# Designing a helical minibinder against ubiquitin-related modifier 1

The target was ubiquitin-related modifier 1, a small eukaryotic protein with a ubiquitin-like fold.

Target sequence: MSSKAKLEEIPITVDFSGGLEMLFDNQRRHSISLPAKDTEGKPVTIAFLIDYICKKLMKDPRTDLFVLDNHIRPGILVLINDADWELEGEEAYEIQPNDNILFVSTLHGG

The binder began as a 69-residue miniprotein that faced the target with two helices.

Starting sequence: SLEEIAFLQKVWEFLYQQVQELVKKFIAYAKAGDERAQKEKNRIKRLLEKMKALGAFIQKRIEEEIASQ

Structure prediction before any mutation:
Amino acid sequence: MSSKAKLEEIPITVDFSGGLEMLFDNQRRHSISLPAKDTEGKPVTIAFLIDYICKKLMKDPRTDLFVLDNHIRPGILVLINDADWELEGEEAYEIQPNDNILFVSTLHGG
Amino acid sequence: SLEEIAFLQKVWEFLYQQVQELVKKFIAYAKAGDERAQKEKNRIKRLLEKMKALGAFIQKRIEEEIASQ
Repeated sequence: MSSKAKLEEIPITVDFSGGLEMLFDNQRRHSISLPAKDTEGKPVTIAFLIDYICKKLMKDPRTDLFVLDNHIRPGILVLINDADWELEGEEAYEIQPNDNILFVSTLHGG
Repeated sequence: SLEEIAFLQKVWEFLYQQVQELVKKFIAYAKAGDERAQKEKNRIKRLLEKMKALGAFIQKRIEEEIASQ
């Protein structure tokens, strides 16, 4: 097992709040390991993570409460290590080891 | 829950600190005549809208918590 190529997997924490945790069996915090590269050999990004969340973490079939047209639904805040993701490049942000990615819904769940 | 409310308030404070930093950048770019000032102004506007939405959500959670007493 070689680690000299840097990590083949990246450990991160993903948190859900504002009611989003209901889509994940009411579990707020998820410690996961992402591949360092996507299927095209490129570094994984927030875009990759959003797809991963929908396919691998979500327990509820209502993915449209989280993603709309392949983008995070408006009204969901995304923070990368306590900074709004717009400051970090949004979907294009390259995920780093030990990142904390927080999704907070401000939507009325009515 | 009171814990959720406190957490969301902390998130609001993080956004506010980020606005303060962007305002400093905006002022510096504007004084220099740098066209990046408009980009920062737009970012500030968007963050303020996010803070407004989060603030409204926090207010609602507080009202629900009070009503549950």

The site on the target included the strand residues S17, L77, L79, L102 and V104, an acidic loop and helix segment from D82 to L87, and the tail around T106 and H108. Each candidate was compared with the reference, the best design up to that point. All structures and outcomes were computed, with each predicted complex judged at its interface, and none was measured.

## 1. L54V and F57D

With L54V and F57D, the modelled interface deteriorated sharply. In binder helix 2, L54 had rested against target L77 and T106, which the shorter valine hardly reached. F57 had covered target G18 and T106, whereas aspartate met L107. The loss of nonpolar coverage probably contributed.

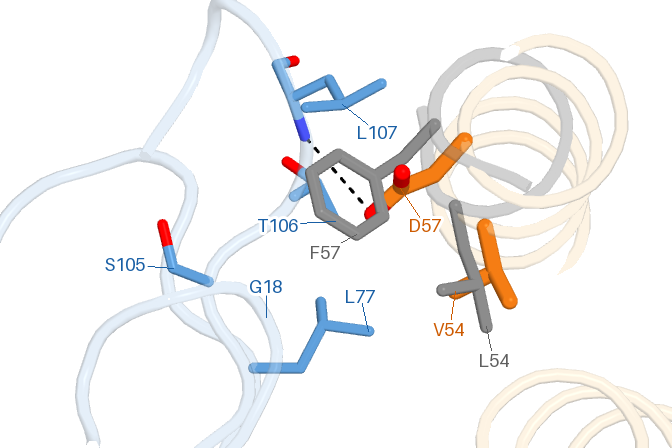
F57D and L54V near target G18, L77 and T106, with old side chains gray, new ones orange and target residues blue. Here and below, any dashes link polar atoms that lie close in one sampled model; the description keeps to bonds found in a majority of the models.

## 2. K50E and A53E

The calculation strongly disfavored K50E with A53E, and no reliable binding arrangement emerged. Binder K50, in helix 2, had lain against target L77 and formed salt bridges with D84 and E86, while A53 had grazed T106. Glutamate at position 50 would be expected to repel both acidic partners.

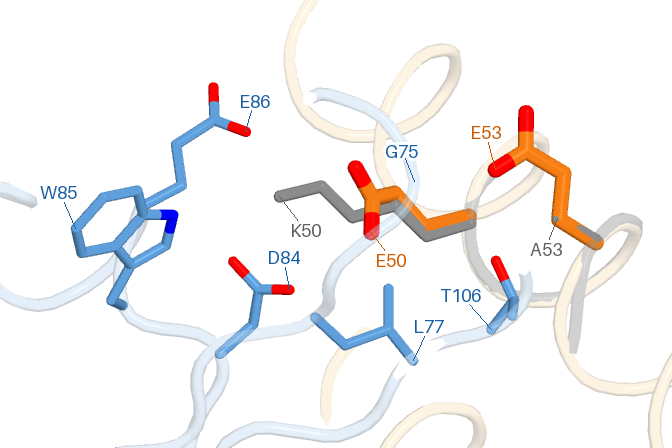
K50E and A53E, overlaid on the reference pose, near target D84, E86 and T106.

## 3. E4K, L47H and A53L

The candidate carrying E4K, L47H and A53L scored below the reference. In binder helix 1, K4 turned a like-charge approach to target E21 into a salt bridge. In helix 2, H47 kept leucine's contact with target D84 and added L87, while L53 still only brushed T106. These apparent gains did not explain the decline.

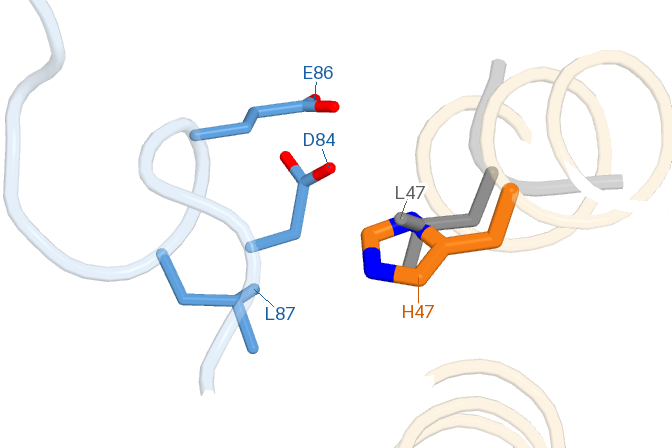
L47H beside target D84, E86 and L87.

## 4. F14R, K50Y and K60T

Together, F14R, K50Y and K60T came out far behind in the prediction, which could not place the binder with confidence. F14, in binder helix 1, had contacted target L79 and D82, and K60, in helix 2, had met H108. Tyrosine could not supply the positive charge of K50, one plausible cause among these changes.

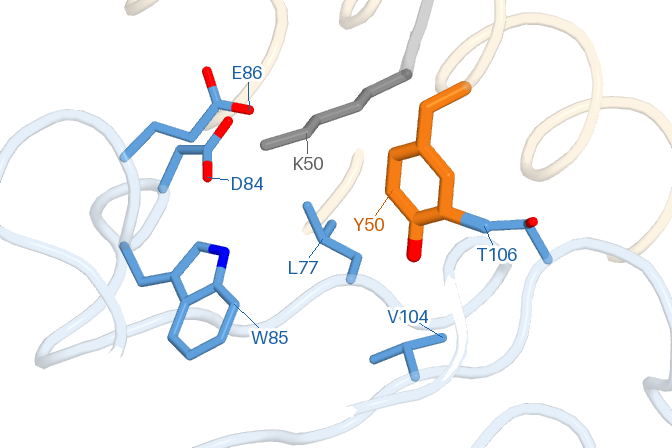
K50Y near target L77, D84 and E86.

## 5. R46H and K50M

R46H with K50M scored far below the reference and yielded no dependable model of the complex. Binder R46, a helical turn from K50, had also formed a salt bridge with target E86. Methionine is similar to lysine in length but neutral, and histidine is mostly uncharged, so the acidic patch presumably lost its counter-charges.

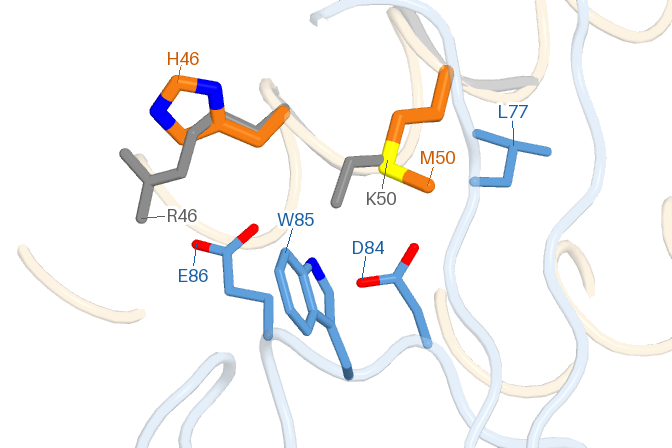
K50M and R46H, overlaid on the reference pose, near target L77, D84 and E86.

## 6. E4S, V11N and F14H

The modelled interaction became much weaker with E4S, V11N and F14H, all in binder helix 1. S4 made no lasting contact, H14 hydrogen-bonded to target D82 but left L79, and binder F57 lost T106. N11 touched target L79 and L102, where valine had met L79. Placing a polar amide against leucines may have been costly, since it must shed water without gaining a hydrogen-bond partner.

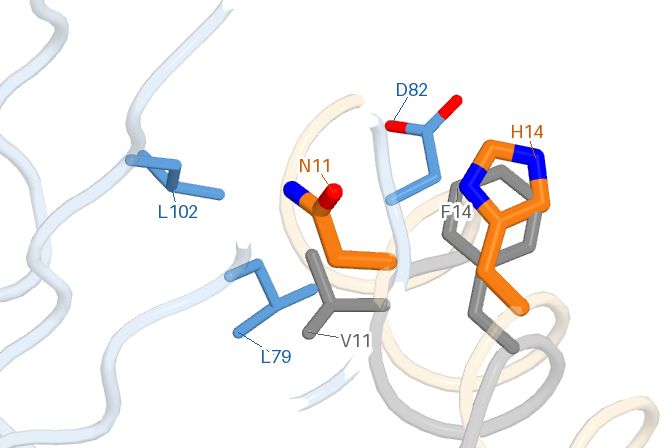
V11N and F14H near target L79, D82 and L102.

## 7. E4K, K50Q and A53L

E4K, K50Q and A53L were heavily disfavored by the calculation, leaving the binder's position uncertain. Candidate 3 had also carried E4K and A53L, yet it retained a defined interface and fell less far. The comparison pointed toward K50Q, whose neutral amide could not reproduce the salt bridges to target D84 and E86, although the candidates also differed at position 47.

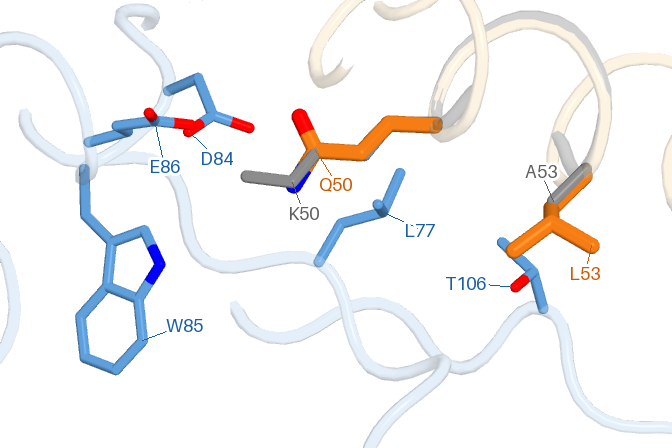
K50Q and A53L, overlaid on the reference pose, near target D84, E86 and T106.

## 8. L8I and F57L

L8I with F57L scored about level with the reference. Binder position 8, in helix 1, remained peripheral, skimming target S17 but no longer V104. L57 exchanged target G18 and T106 for H108, while binder A53 settled against T106 and R61 hydrogen-bonded to the G18 backbone. These contacts may have compensated for the missing ring. Neither replacement was kept.

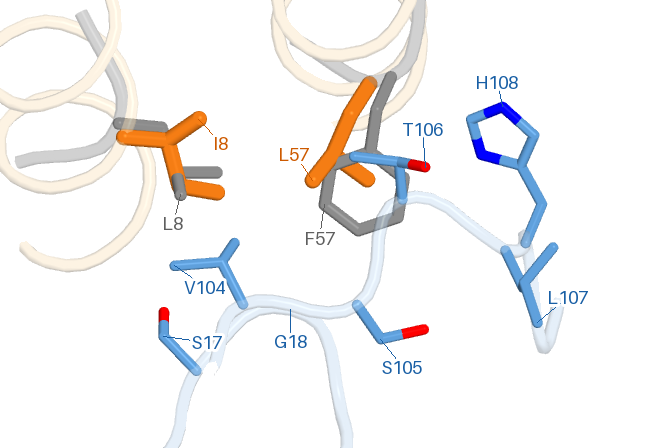
F57L and L8I near target S17, G18, T106 and H108.

## 9. F7Y and R61W

The pair F7Y and R61W came out behind in the prediction. F7, in binder helix 1, had lain against target S17 and L102, and tyrosine kept only L102, perhaps because its hydroxyl fitted poorly. In helix 2, W61 merely skimmed target G18, gaining nothing evident over arginine's light touch on G18 and G19.

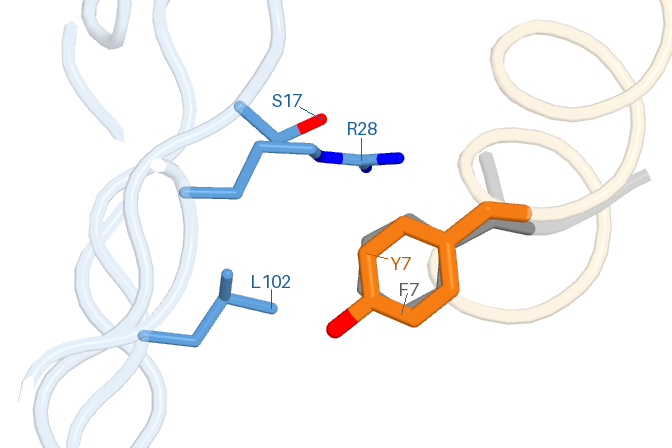
F7Y near target S17, R28 and L102.

## 10. F14K and L54F

The modelled interface deteriorated with F14K and L54F. Binder K14 gained a salt bridge with target D82 but gave up L79. F54 added target V104 to leucine's partners, L77 and T106, and binder F57 reached H108. The contacts gave no clear reason for the decline, and the new ones did not amount to a better design.

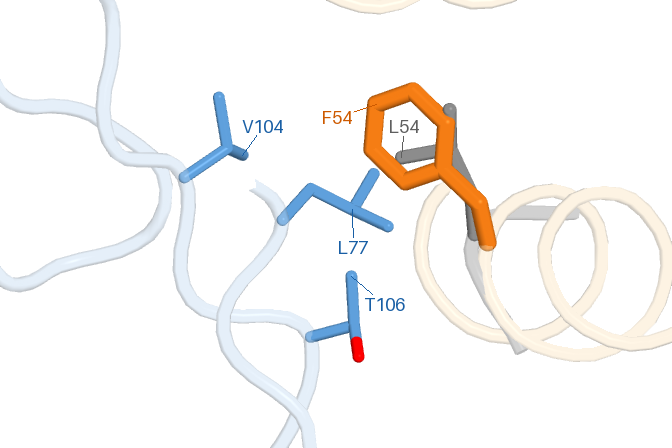
L54F beside target L77, V104 and T106.

## 11. F14I, Q18M and F57W

F14I, Q18M and F57W put the candidate far below the reference. I14 preserved the contacts with target L79 and D82, but the bulky W57 made only glancing ones around G18 and the tail. Q18, in binder helix 1, had hydrogen-bonded to the backbone of target D82 and D84. Methionine lay against A83, D84 and L87 without those bonds, a likely penalty.

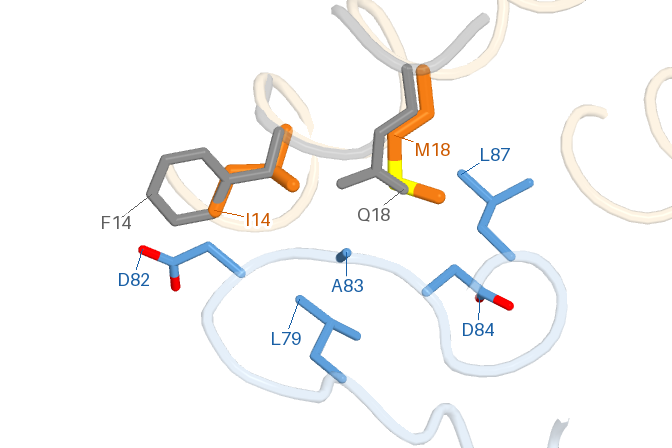
Q18M and F14I near target L79, D82, D84 and L87.

## 12. K50S and R61K

The prediction placed K50S with R61K far behind and found no trustworthy docking geometry. R61K conserved the charge of a binder residue at the rim. Suspicion therefore fell on K50S, as serine has neither the length to cover target L77 nor the charge to pair with D84 and E86.

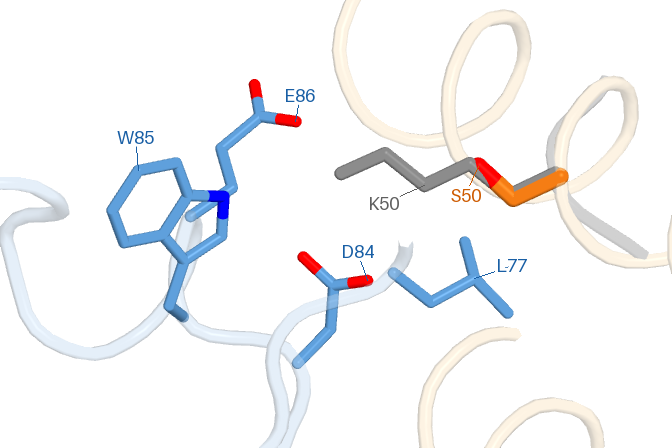
K50S near target L77, D84 and E86.

## 13. F7H and F14L

With F7H and F14L, the modelled interface improved. Binder H7 stayed against target L102 and formed a hydrogen bond with S17, which phenylalanine could only touch. A compact ring with polar nitrogens plausibly suited this partly polar surface. L14 retained target D82 but not L79, and neighboring binder L15 came against D84. The two replacements could not be credited separately, and both entered the new reference.

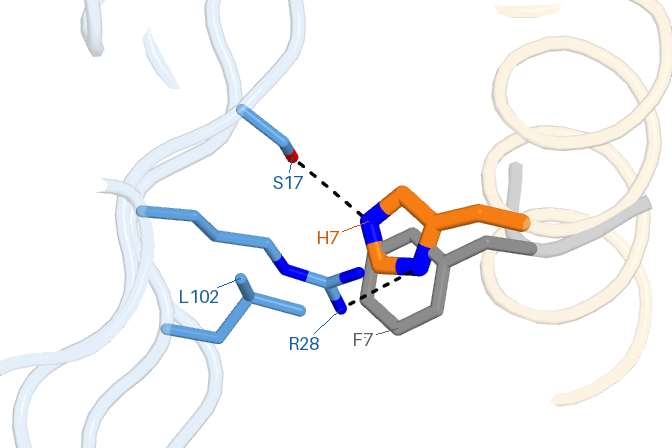
F7H near target S17, R28 and L102.

## 14. E4W, Q18F and L47M

Against the new reference, E4W, Q18F and L47M were strongly disfavored, and the binding mode was unresolved. Binder E4 had only skirted target G18 and G19, and L47 had touched D84. Phenylalanine at position 18, like methionine earlier, could not make the side-chain hydrogen bonds to the target backbone at D82 and D84, which may have been the main loss.

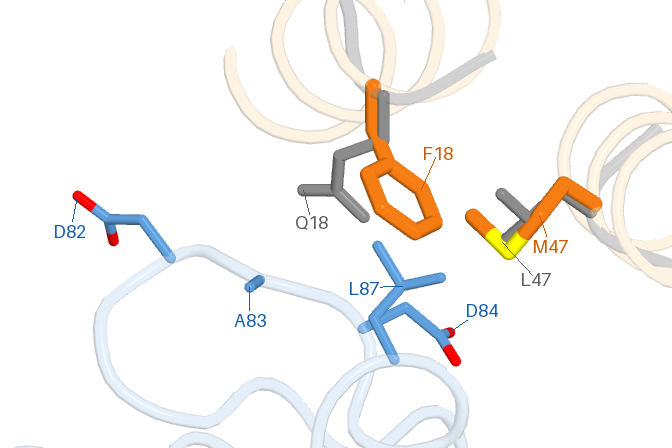
Q18F and L47M, overlaid on the reference pose, near target D82, D84 and L87.

## 15. L15D and R61A

L15D and R61A made the modelled interaction much weaker. Binder L15 had rested on target D84, which aspartate scarcely touched, and A61 lost the light contacts with G18 and G19. The binder shifted, possibly through repulsion between D15 and the acidic loop. H7 lost target S17 and L102, and Q18 lost its bond to D82. The shifted pose paired binder E4 with target R28, V11 with D82 and F57 with V104, without making up the difference.

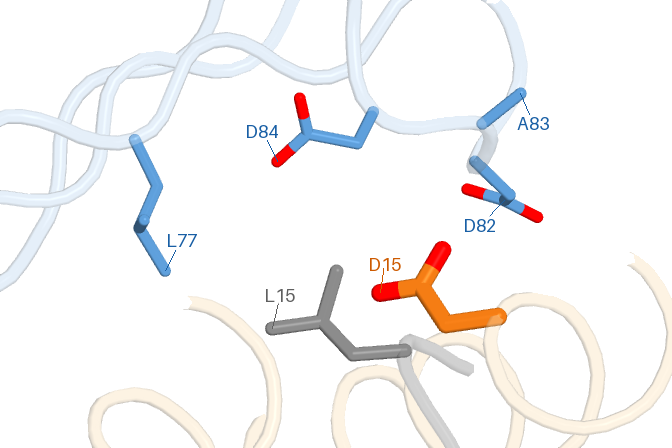
L15D near target L77, D82, A83 and D84.

## 16. R43L, F57L and K60L

The calculation favored R43L, F57L and K60L, all in binder helix 2. L43 kept arginine's contact with target L87, a natural partner for leucine, and added E86. L57 only grazed target G18, S105 and T106, and L60 gave up the hydrogen bond that K60 had made to H108 in the reference. Binder A53 closed onto T106, while L47 left D84.

Since F57L had been part of a neutral pair in candidate 8, nonpolar contact at position 43 was a plausible, though untested, source of the gain. All three replacements were carried into the reference.

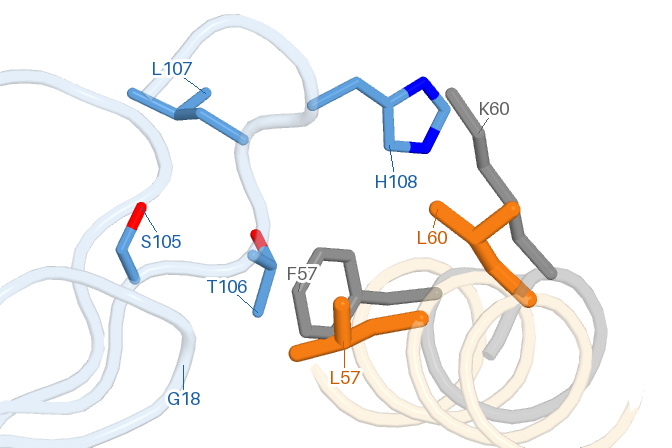
F57L and K60L near target G18, T106 and H108.

## 17. L43E, R46K and L54N

L43E, R46K and L54N came out far behind in the prediction. Binder E43 brought a like charge close to target E86, and K46, shorter than arginine, lost the salt bridge to that residue. N54 kept target L77 but lost T106. Binder L14 reached L79 and L47 regained D84, but the poorer charge pairing probably outweighed these gains.

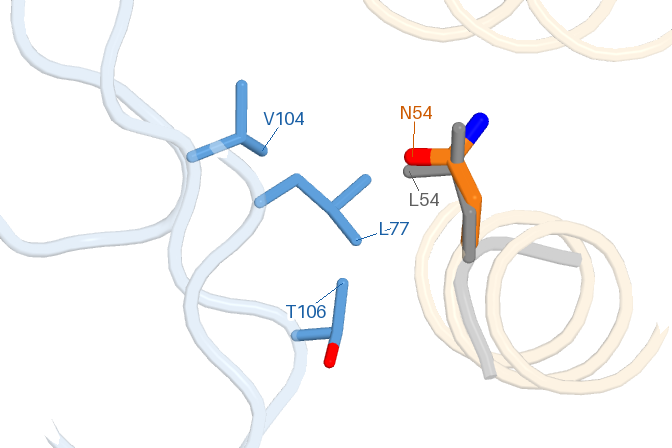
L54N near target L77, V104 and T106.

## The resulting design

Candidate 16 was the best overall, combining F7H, F14L, R43L, F57L and K60L. It scored far above the starting design, and its interface was predicted with confidence. In that model, binder H7 hydrogen-bonded to target R28 as well as S17.

Final sequence: SLEEIAHLQKVWELLYQQVQELVKKFIAYAKAGDERAQKEKNLIKRLLEKMKALGALIQLRIEEEIASQ

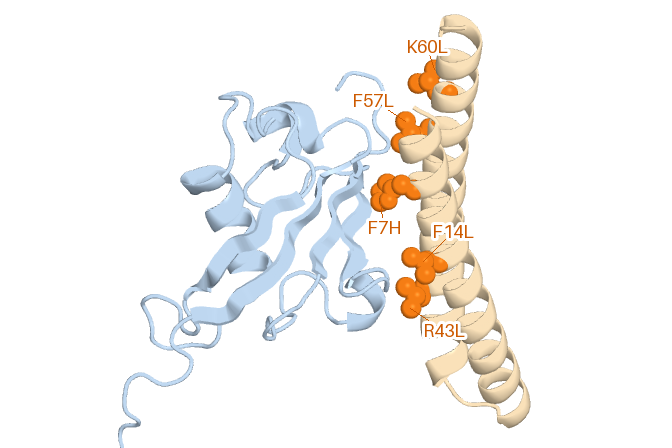
The final complex, with the target pale blue, the binder pale orange and side chains that differ from the start as orange spheres.

## What the predictions favored at this site

Every candidate carried several replacements, so preferences at single positions remained inferences. The clearest was for positive charge facing target D84 and E86, supplied by binder K50 and R46. Every candidate that replaced K50 lost a well-defined complex. The predictions also favored Q18, whose amide bonded to the target backbone at D82 and D84.

Around these polar anchors, they favored modest nonpolar side chains: V11 against target L79, L14 against D82, L22 and L43 against L87, and A53 and L54 against T106, with L54 also covering L77. Histidine suited binder position 7, between polar S17 and R28 and nonpolar L102. Positions 57 and 60 accepted leucine with little target contact.

The changes to avoid, by these predictions, were acidic residues facing the target's acidic segment, removal of the K50 charge or the Q18 amide, and polar side chains at binder positions 11 and 54. Larger rings and additional salt bridges were no guarantee of a better modelled interface.